User: What is the target, and where does the binder sit?

Reply: The target is a BACON domain-containing protein from Alistipes. The site spans several beta strands and their neighbouring loops, with two helices of a 64-residue minibinder lying against them. All structures and outcomes here are computed, and none has been checked by experiment.

User: Here is the target sequence: MKKQLLFIAVLLCACLAGSCKDDDPAAPDSLYMHSTSGTVEAAAGTQSVTIYTTCGWKATGDDWITIEPLSGGEKGIFAVHLSFGANDTGALRTGRVVFEAGTYSETYTLTQKAQ

And here is the starting binder, our first incumbent, or best design so far: SEEEDERHDPPDVRRESREIREHSRRNIREAEARGDTALAEEYRSAYPRIKRRIREKAAAARAQ

Folding the sequences together gives this model.
Amino acid sequence: MKKQLLFIAVLLCACLAGSCKDDDPAAPDSLYMHSTSGTVEAAAGTQSVTIYTTCGWKATGDDWITIEPLSGGEKGIFAVHLSFGANDTGALRTGRVVFEAGTYSETYTLTQKAQ
Amino acid sequence: SEEEDERHDPPDVRRESREIREHSRRNIREAEARGDTALAEEYRSAYPRIKRRIREKAAAARAQ
Repeated sequence: MKKQLLFIAVLLCACLAGSCKDDDPAAPDSLYMHSTSGTVEAAAGTQSVTIYTTCGWKATGDDWITIEPLSGGEKGIFAVHLSFGANDTGALRTGRVVFEAGTYSETYTLTQKAQ
Repeated sequence: SEEEDERHDPPDVRRESREIREHSRRNIREAEARGDTALAEEYRSAYPRIKRRIREKAAAARAQ
């Protein structure tokens, strides 16, 4: 007998780790952002996105955007910092950061000016 | 004011508002204890926008 049953149970627990209850009408969405977009100067820098979530969350984004932290395991308010190098591509660039919490997702759009 | 708005919220929205307020206060306290004033200010400015968003979505759902 292989340990596949244990692996499947762990996978199902990870799905349920979203702590978001479907029968909790007080928070119709489990993920909120203070802003959905931002524009930054061409120089290297940082930008913050603050979210409220009722469950564990994770963030993924374009390669030129460094995200910290990439995930959180607690309900609460989280300041997520986006770091980027100078835009030396010669043109304005736009990237996305997708936040996921349970079955909800929100997208933050980061625009960096050209030099 | 925040408290006046909360009196008119449904009970479930009021409970959620208390929770986000507690999280916000904790985050601010911890940032200030570290001397991270910029982070504390970020949490202060984000809180009312997040709360408004929750109210708006709850109101839209109620209008269904």

What would you expect from the binder edit p.Glu19Tyr?

Reply: Expect roughly unchanged binding, so the incumbent stays. Glu19, on binder helix 2, forms a salt bridge with target Lys75. Tyrosine instead hydrogen-bonds to that lysine's backbone and rests against target Tyr52. Other contacts come and go, and the gains appear to offset the losses.

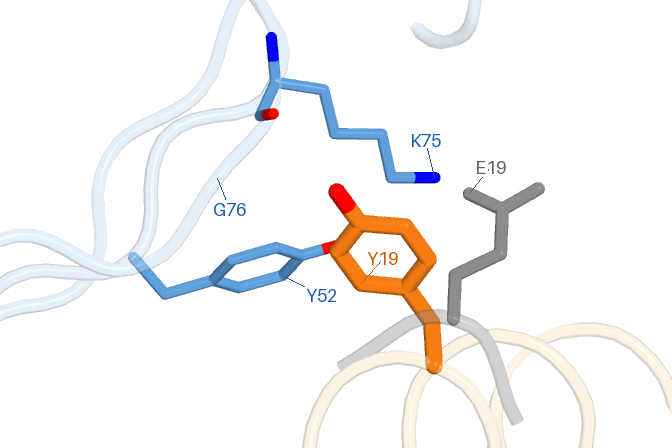
Binder edit p.Glu19Tyr, with the old side chain gray, the new one orange, and target Tyr52, Lys75 and Gly76 blue. In every panel, a dashed line is a polar contact in that particular model; the text counts only contacts that most of the models share.

User: Does p.Tyr43His strengthen, weaken or preserve binding, by your best estimate?

Reply: Weakens, by this estimate. Tyr43, on binder helix 3, lies against target Thr50, Ile77 and Ala79 and hydrogen-bonds to the Ala79 backbone. With histidine, the binder cannot be placed reliably. The smaller, more polar ring may cover this patch poorly.

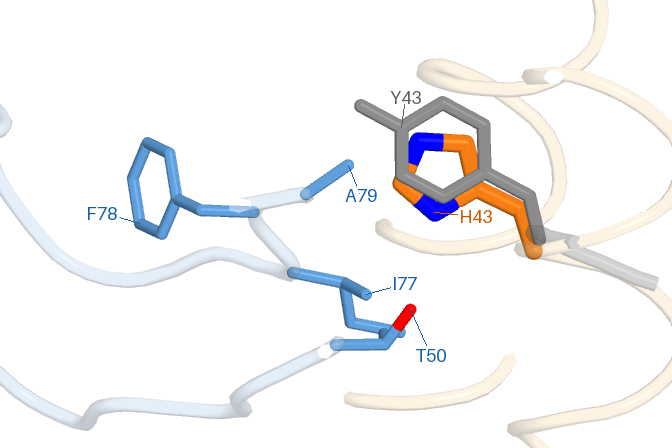
Edit p.Tyr43His beside target Thr50, Ile77, Phe78 and Ala79.

User: What happens to binding if we go with p.Glu16Val/p.Tyr43Thr?

Reply: Predicted binding gets much weaker. In the incumbent, binder Glu16 hydrogen-bonds to target Tyr52, while binder Tyr43 covers the patch around target Ile77. The variant has no dependable placement. Losing the ring is a plausible cause, but neither edit is tried alone.

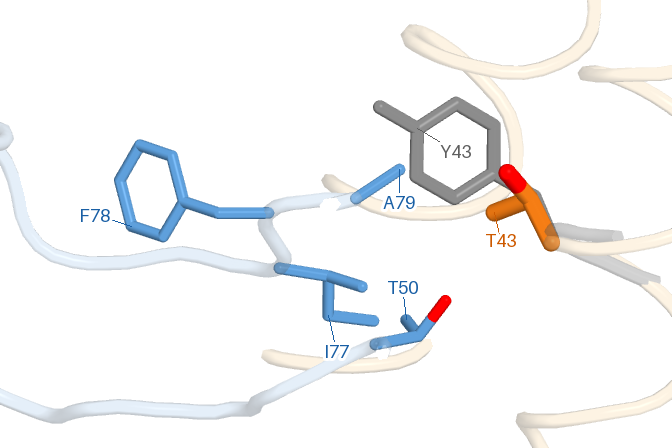
Edit p.Tyr43Thr, overlaid on the earlier design's pose, near target Thr50, Ile77 and Ala79.

User: Should p.Glu19Trp/p.Arg49Tyr be avoided?

Reply: Not necessarily; it is predicted to be neutral, and is not carried forward. Binder Trp19 gives up the salt bridge but lies against target Tyr52, Lys75 and Gly76. Binder Tyr49 keeps arginine's contact with target His34 and adds target Met33. Binder His23 and Ile50 lose contacts, perhaps cancelling what the rings add.

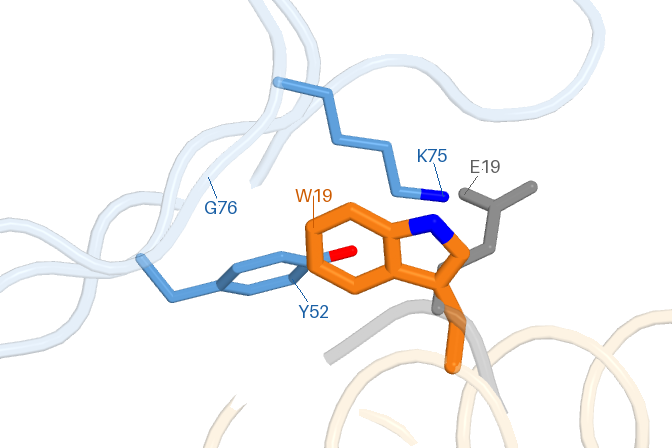
Edit p.Glu19Trp with target Tyr52, Lys75 and Gly76.

User: What would you expect if p.Glu42Gln/p.Lys57Arg were applied?

Reply: Expect much stronger binding, probably; this becomes the incumbent. Binder Gln42 retains glutamate's hydrogen bond to target Thr50, though not to Ser48. Binder Arg57 keeps lysine's contact with target Tyr32 and salt bridge to Glu106, and also reaches target Tyr104 and hydrogen-bonds to the Leu31 backbone. Arginine's flat, charged tip can serve several partners at once, which may explain the gain, but the credit belongs to the pair.

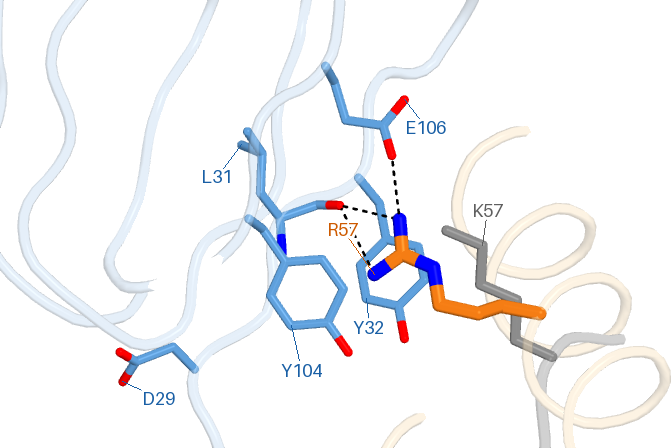
Edit p.Lys57Arg among target Leu31, Tyr32, Tyr104 and Glu106.

User: What is your best estimate for p.Ala46Asp/p.Ile50Asn?

Reply: It weakens binding greatly, by this estimate. Binder Ala46 and Ile50 both touch target His34, and reach target Thr50 and Tyr52 respectively. No trustworthy arrangement emerges for the variant. Burying charged or polar groups here probably costs favourable interactions with water, though each edit's share is unknown.

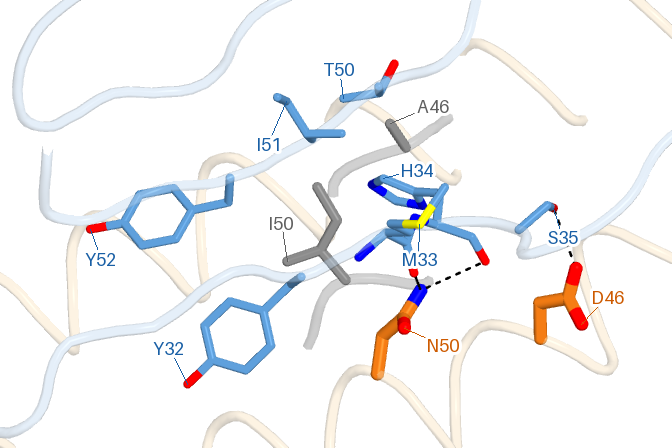
Edits p.Ala46Asp/p.Ile50Asn facing target His34, Thr50 and Tyr52.

User: What happens with p.Ile50Val?

Reply: Modelled binding gets much weaker. Binder Ile50 sits against target His34 and Tyr52, and with valine the binder's position becomes uncertain. Valine is still hydrophobic but has one carbon fewer, suggesting that reach matters here.

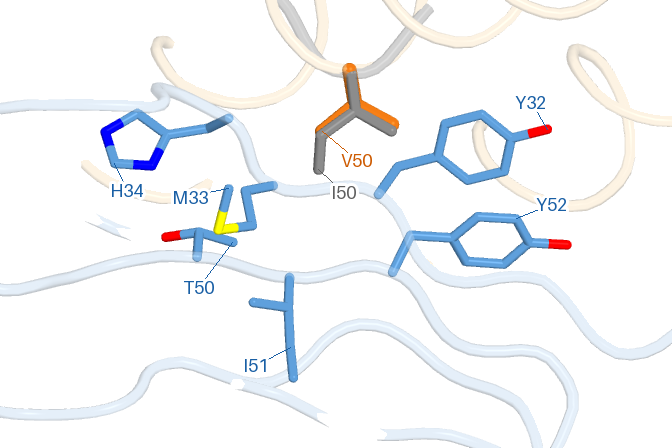
Edit p.Ile50Val, superimposed on the earlier design's pose, by target Tyr32, His34 and Tyr52.

User: Should p.Glu19Tyr/p.Asn27Phe be avoided?

Reply: Yes, predicted binding drops sharply. Binder Tyr19 trades the salt bridge for contact with target Tyr52 and Ile77. Binder Phe27 meets target His34, Thr50 and Ile77, but cannot make asparagine's hydrogen bond to the Ile77 backbone. The binder shifts, and its Gln42 loses the bond to target Thr50. Since p.Glu19Tyr alone is neutral in the starting design, suspicion falls on p.Asn27Phe, without proof.

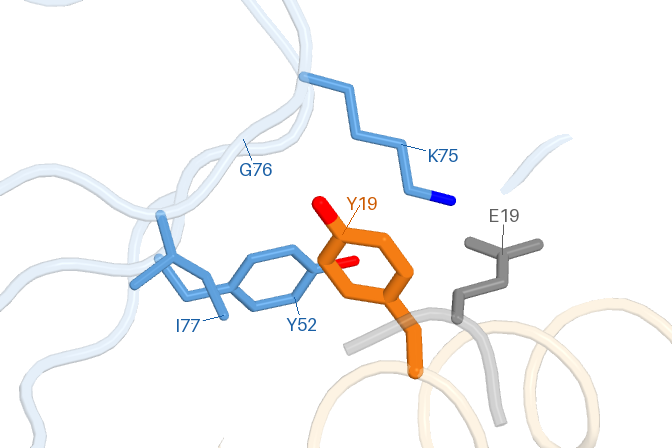
Edit p.Glu19Tyr alongside target Tyr52, Lys75 and Ile77.

User: What would you expect from p.Ile20Leu?

Reply: Expect stronger binding, probably, and a new incumbent. On binder helix 2, Ile20 touches target Tyr52, whereas leucine spans both Tyr52 and Ile77. Binder Ile50 also picks up target Tyr32. Leucine is the same size but branches farther from the backbone, which seems to fit this surface better.

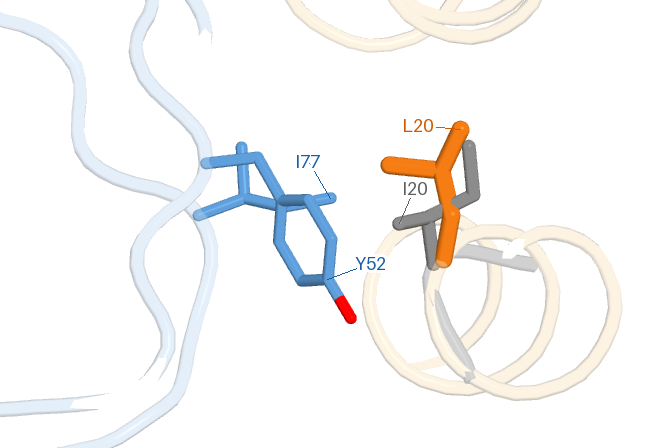
Edit p.Ile20Leu with target Tyr52 and Ile77, the old binder overlaid on the new pose.

User: Would you estimate that p.Glu16Leu strengthens, weakens or preserves binding?

Reply: Strengthens, by this estimate, so it joins the incumbent. Binder Leu16 gives up glutamate's hydrogen bond to target Tyr52 but nestles against both Tyr52 and Tyr32. A nonpolar side chain apparently suits these rings, even though binder Glu19 loses its salt bridge and binder Ile50 its contact with target Tyr32.

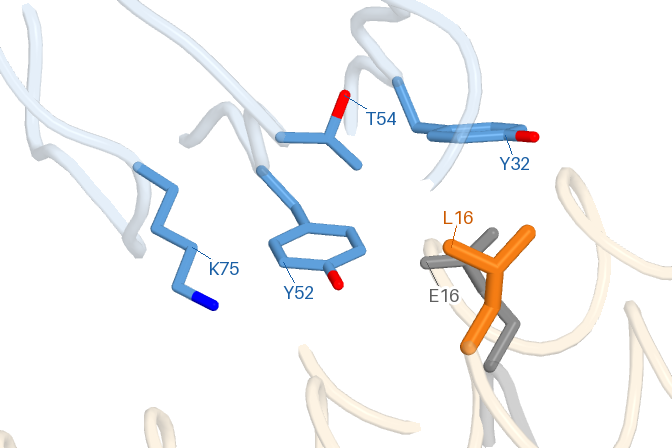
Edit p.Glu16Leu near target Tyr32, Tyr52, Thr54 and Lys75.

User: What happens if we go with p.Arg49Ser?

Reply: Nothing really; predicted binding is roughly unchanged, and the incumbent keeps Arg49. Both side chains touch target His34 from binder helix 3, so arginine's length and charge seem dispensable here.

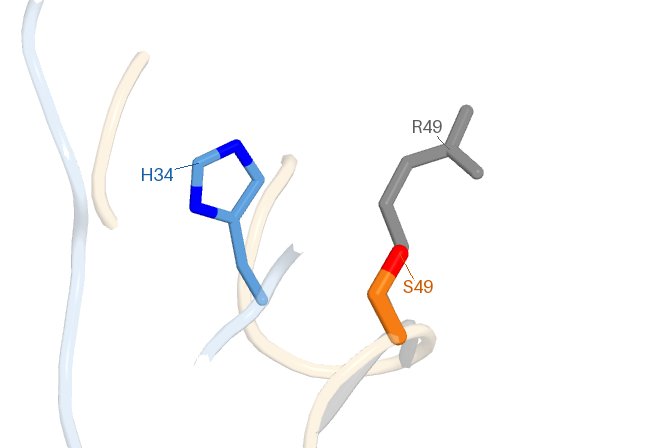
Edit p.Arg49Ser next to target His34.

User: Should p.Glu19Asp be avoided?

Reply: Not necessarily; it is neutral in the prediction. Binder Glu19 now only grazes target Tyr52, while aspartate hydrogen-bonds to it and forms a salt bridge with target Lys75. The contacts do not explain why this brings no gain. The incumbent stays.

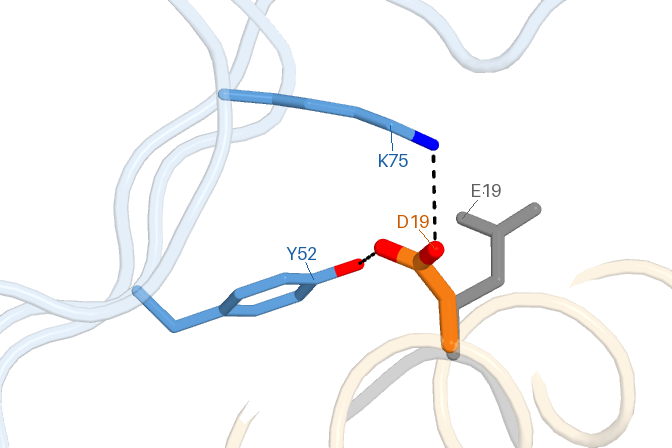
Edit p.Glu19Asp beside target Tyr52 and Lys75.

User: What would you expect if p.Arg57Trp were applied?

Reply: Expect much weaker binding, likely. The incumbent's Arg57 hydrogen-bonds to target Ser30, Tyr104 and the Leu31 backbone, leans on Tyr32 and Tyr104, and pairs with Glu106. Tryptophan leaves the binder without a reliable placement, presumably because a bulky, uncharged ring cannot sustain that polar network.

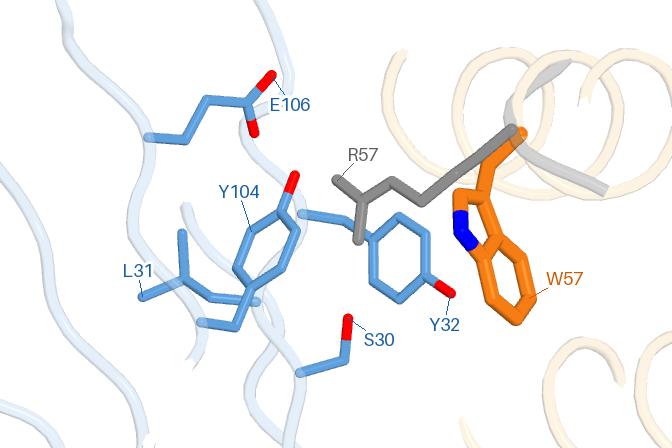
Edit p.Arg57Trp, laid over the earlier design's pose, among target Ser30, Leu31, Tyr32, Tyr104 and Glu106.

User: Could you estimate the effect of p.Ile50Leu?

Reply: It preserves binding, by this estimate, and the incumbent retains Ile50. Leucine keeps target His34 and Tyr52 while exchanging Thr50 for Tyr32 and Met33; binder Leu16 loses touch with target Tyr52. Set beside valine, this suggests that hydrophobic volume matters more here than branching.

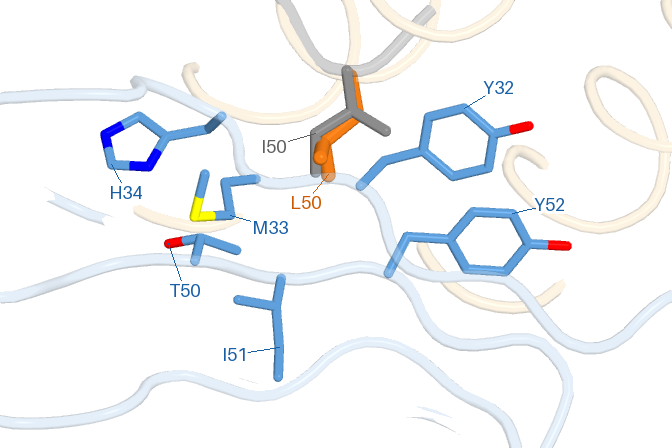
Edit p.Ile50Leu facing target Tyr32, Met33, His34, Thr50 and Tyr52.

User: What happens to binding with p.Arg57Met?

Reply: It is predicted to get much weaker. The binder sits differently, with its Met57 against target Thr54 instead of arginine's partners around target Glu106. Methionine is long and flexible, but lacks the charge and hydrogen-bond donors that appear to anchor this end of the helix.

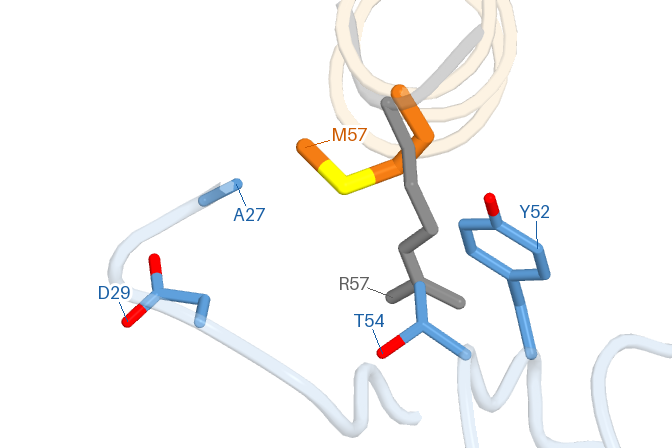
Edit p.Arg57Met near target Tyr52 and Thr54, the old binder superimposed on the new pose.

User: Should p.Asn27Ile/p.Ile54Met be avoided?

Reply: Yes, computed binding drops steeply. Binder Ile27 loses the hydrogen bond to the target Ile77 backbone and finds no lasting contact, while binder Met54 still touches target Tyr32 and Tyr52. The binder moves, separating its Leu16 from target Tyr52 and its Leu20 from target Ile77. The missing hydrogen bond may matter, but methionine could also contribute.

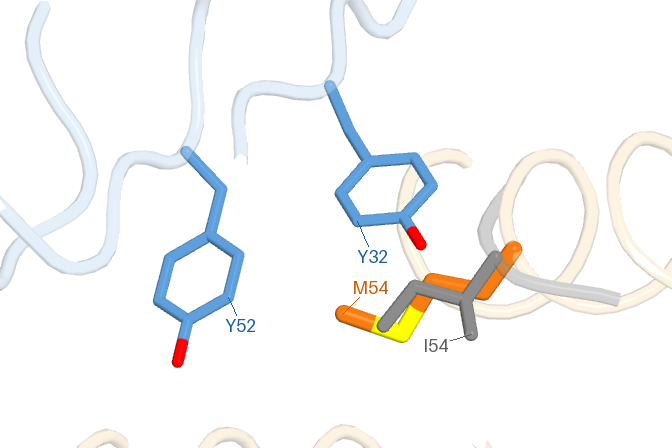
Edit p.Ile54Met with target Tyr32 and Tyr52, the old binder overlaid on the new pose.

User: What would you expect from p.Leu20Trp?

Reply: Expect far weaker binding, likely. Tryptophan touches target Tyr52 and Ile77, as leucine does. Binder Glu19 regains its salt bridge, but binder Leu16 comes off target Tyr52. The large ring may crowd its neighbours, although the contacts alone hardly explain so large a drop.

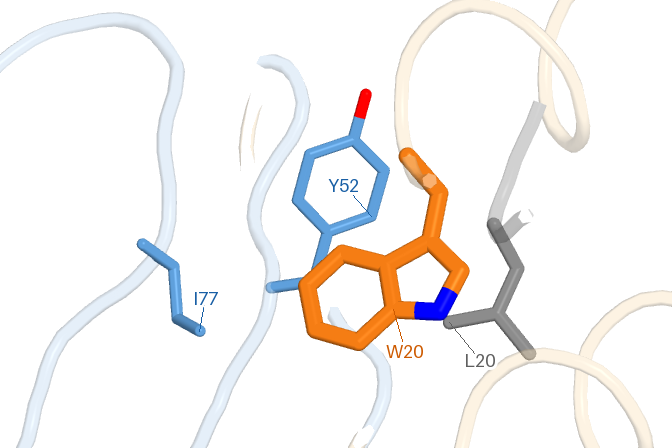
Edit p.Leu20Trp beside target Tyr52 and Ile77.

User: By your estimate, does p.Arg57Leu strengthen, weaken or preserve binding?

Reply: Weakens, by this estimate. The binder adopts another pose, with its Leu57 against target Pro28 and Tyr52 in place of arginine's salt bridge and hydrogen bonds. Nonpolar contact again seems a poor substitute.

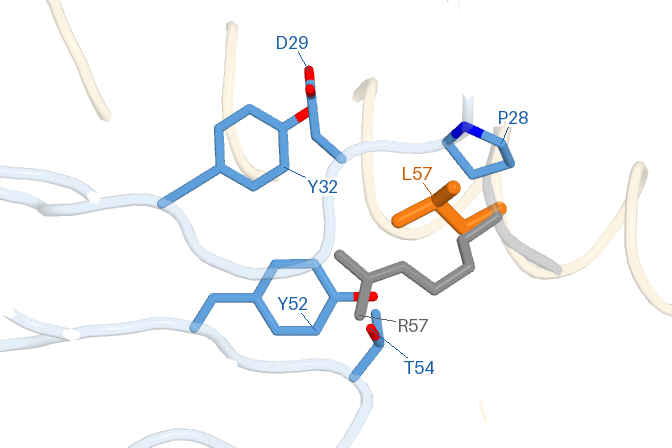
Edit p.Arg57Leu near target Pro28, Tyr32 and Tyr52, the old binder laid over the new pose.

User: What happens if we go with p.Asp12Glu?

Reply: Predicted binding is roughly unchanged, so the incumbent stands. Neither acidic side chain at this spot on binder helix 2 contacts the target consistently, which probably explains the result. Binder Glu19 gains a hydrogen bond to target Tyr52 without evident benefit.

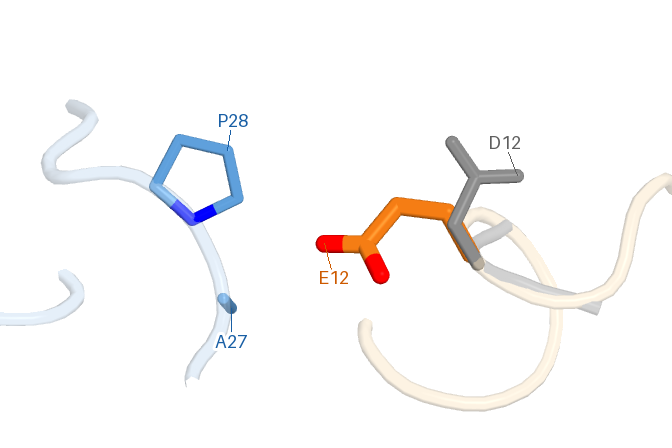
Edit p.Asp12Glu with target Ala27 and Pro28.

User: Which design is best overall?

Reply: The one carrying p.Glu16Leu/p.Ile20Leu/p.Glu42Gln/p.Lys57Arg. It is predicted to bind far better than the start, with a confidently modelled interface.

Its sequence is: SEEEDERHDPPDVRRLSRELREHSRRNIREAEARGDTALAEQYRSAYPRIKRRIRERAAAARAQ

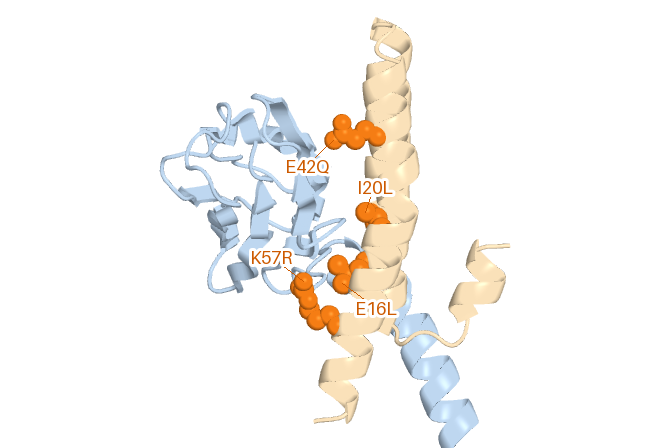
The whole final complex, with the target pale blue, the binder pale orange, and side chains that differ from the start as orange spheres.

User: What does this target want from a binder?

Reply: The predictions favor well-fitted hydrophobic side chains over target Tyr32, Tyr52 and Ile77. On the binder, that means leucine at 16 and 20, and isoleucine or leucine at 50, with Ile54 alongside. Binder Tyr43 and the small Ala46 extend the cover over target Thr50.

They also favor polar anchors around that centre: binder Arg57 reaching target Glu106 and the Leu31 backbone, binder Gln42 bonding to target Ser48 and Thr50, and binder Asn27 bonding to the target Ile77 backbone. The evidence for binder positions 27, 42, 46 and 54, and for arginine over lysine at 57, comes only from paired edits. Binder positions 12, 19 and 49 look tolerant.

The predictions argue against uncharged hydrophobic residues at binder position 57, tryptophan at 20, smaller side chains at 43 or 50 and, more tentatively, polar replacements at 46 and 50 or hydrophobic ones at 27.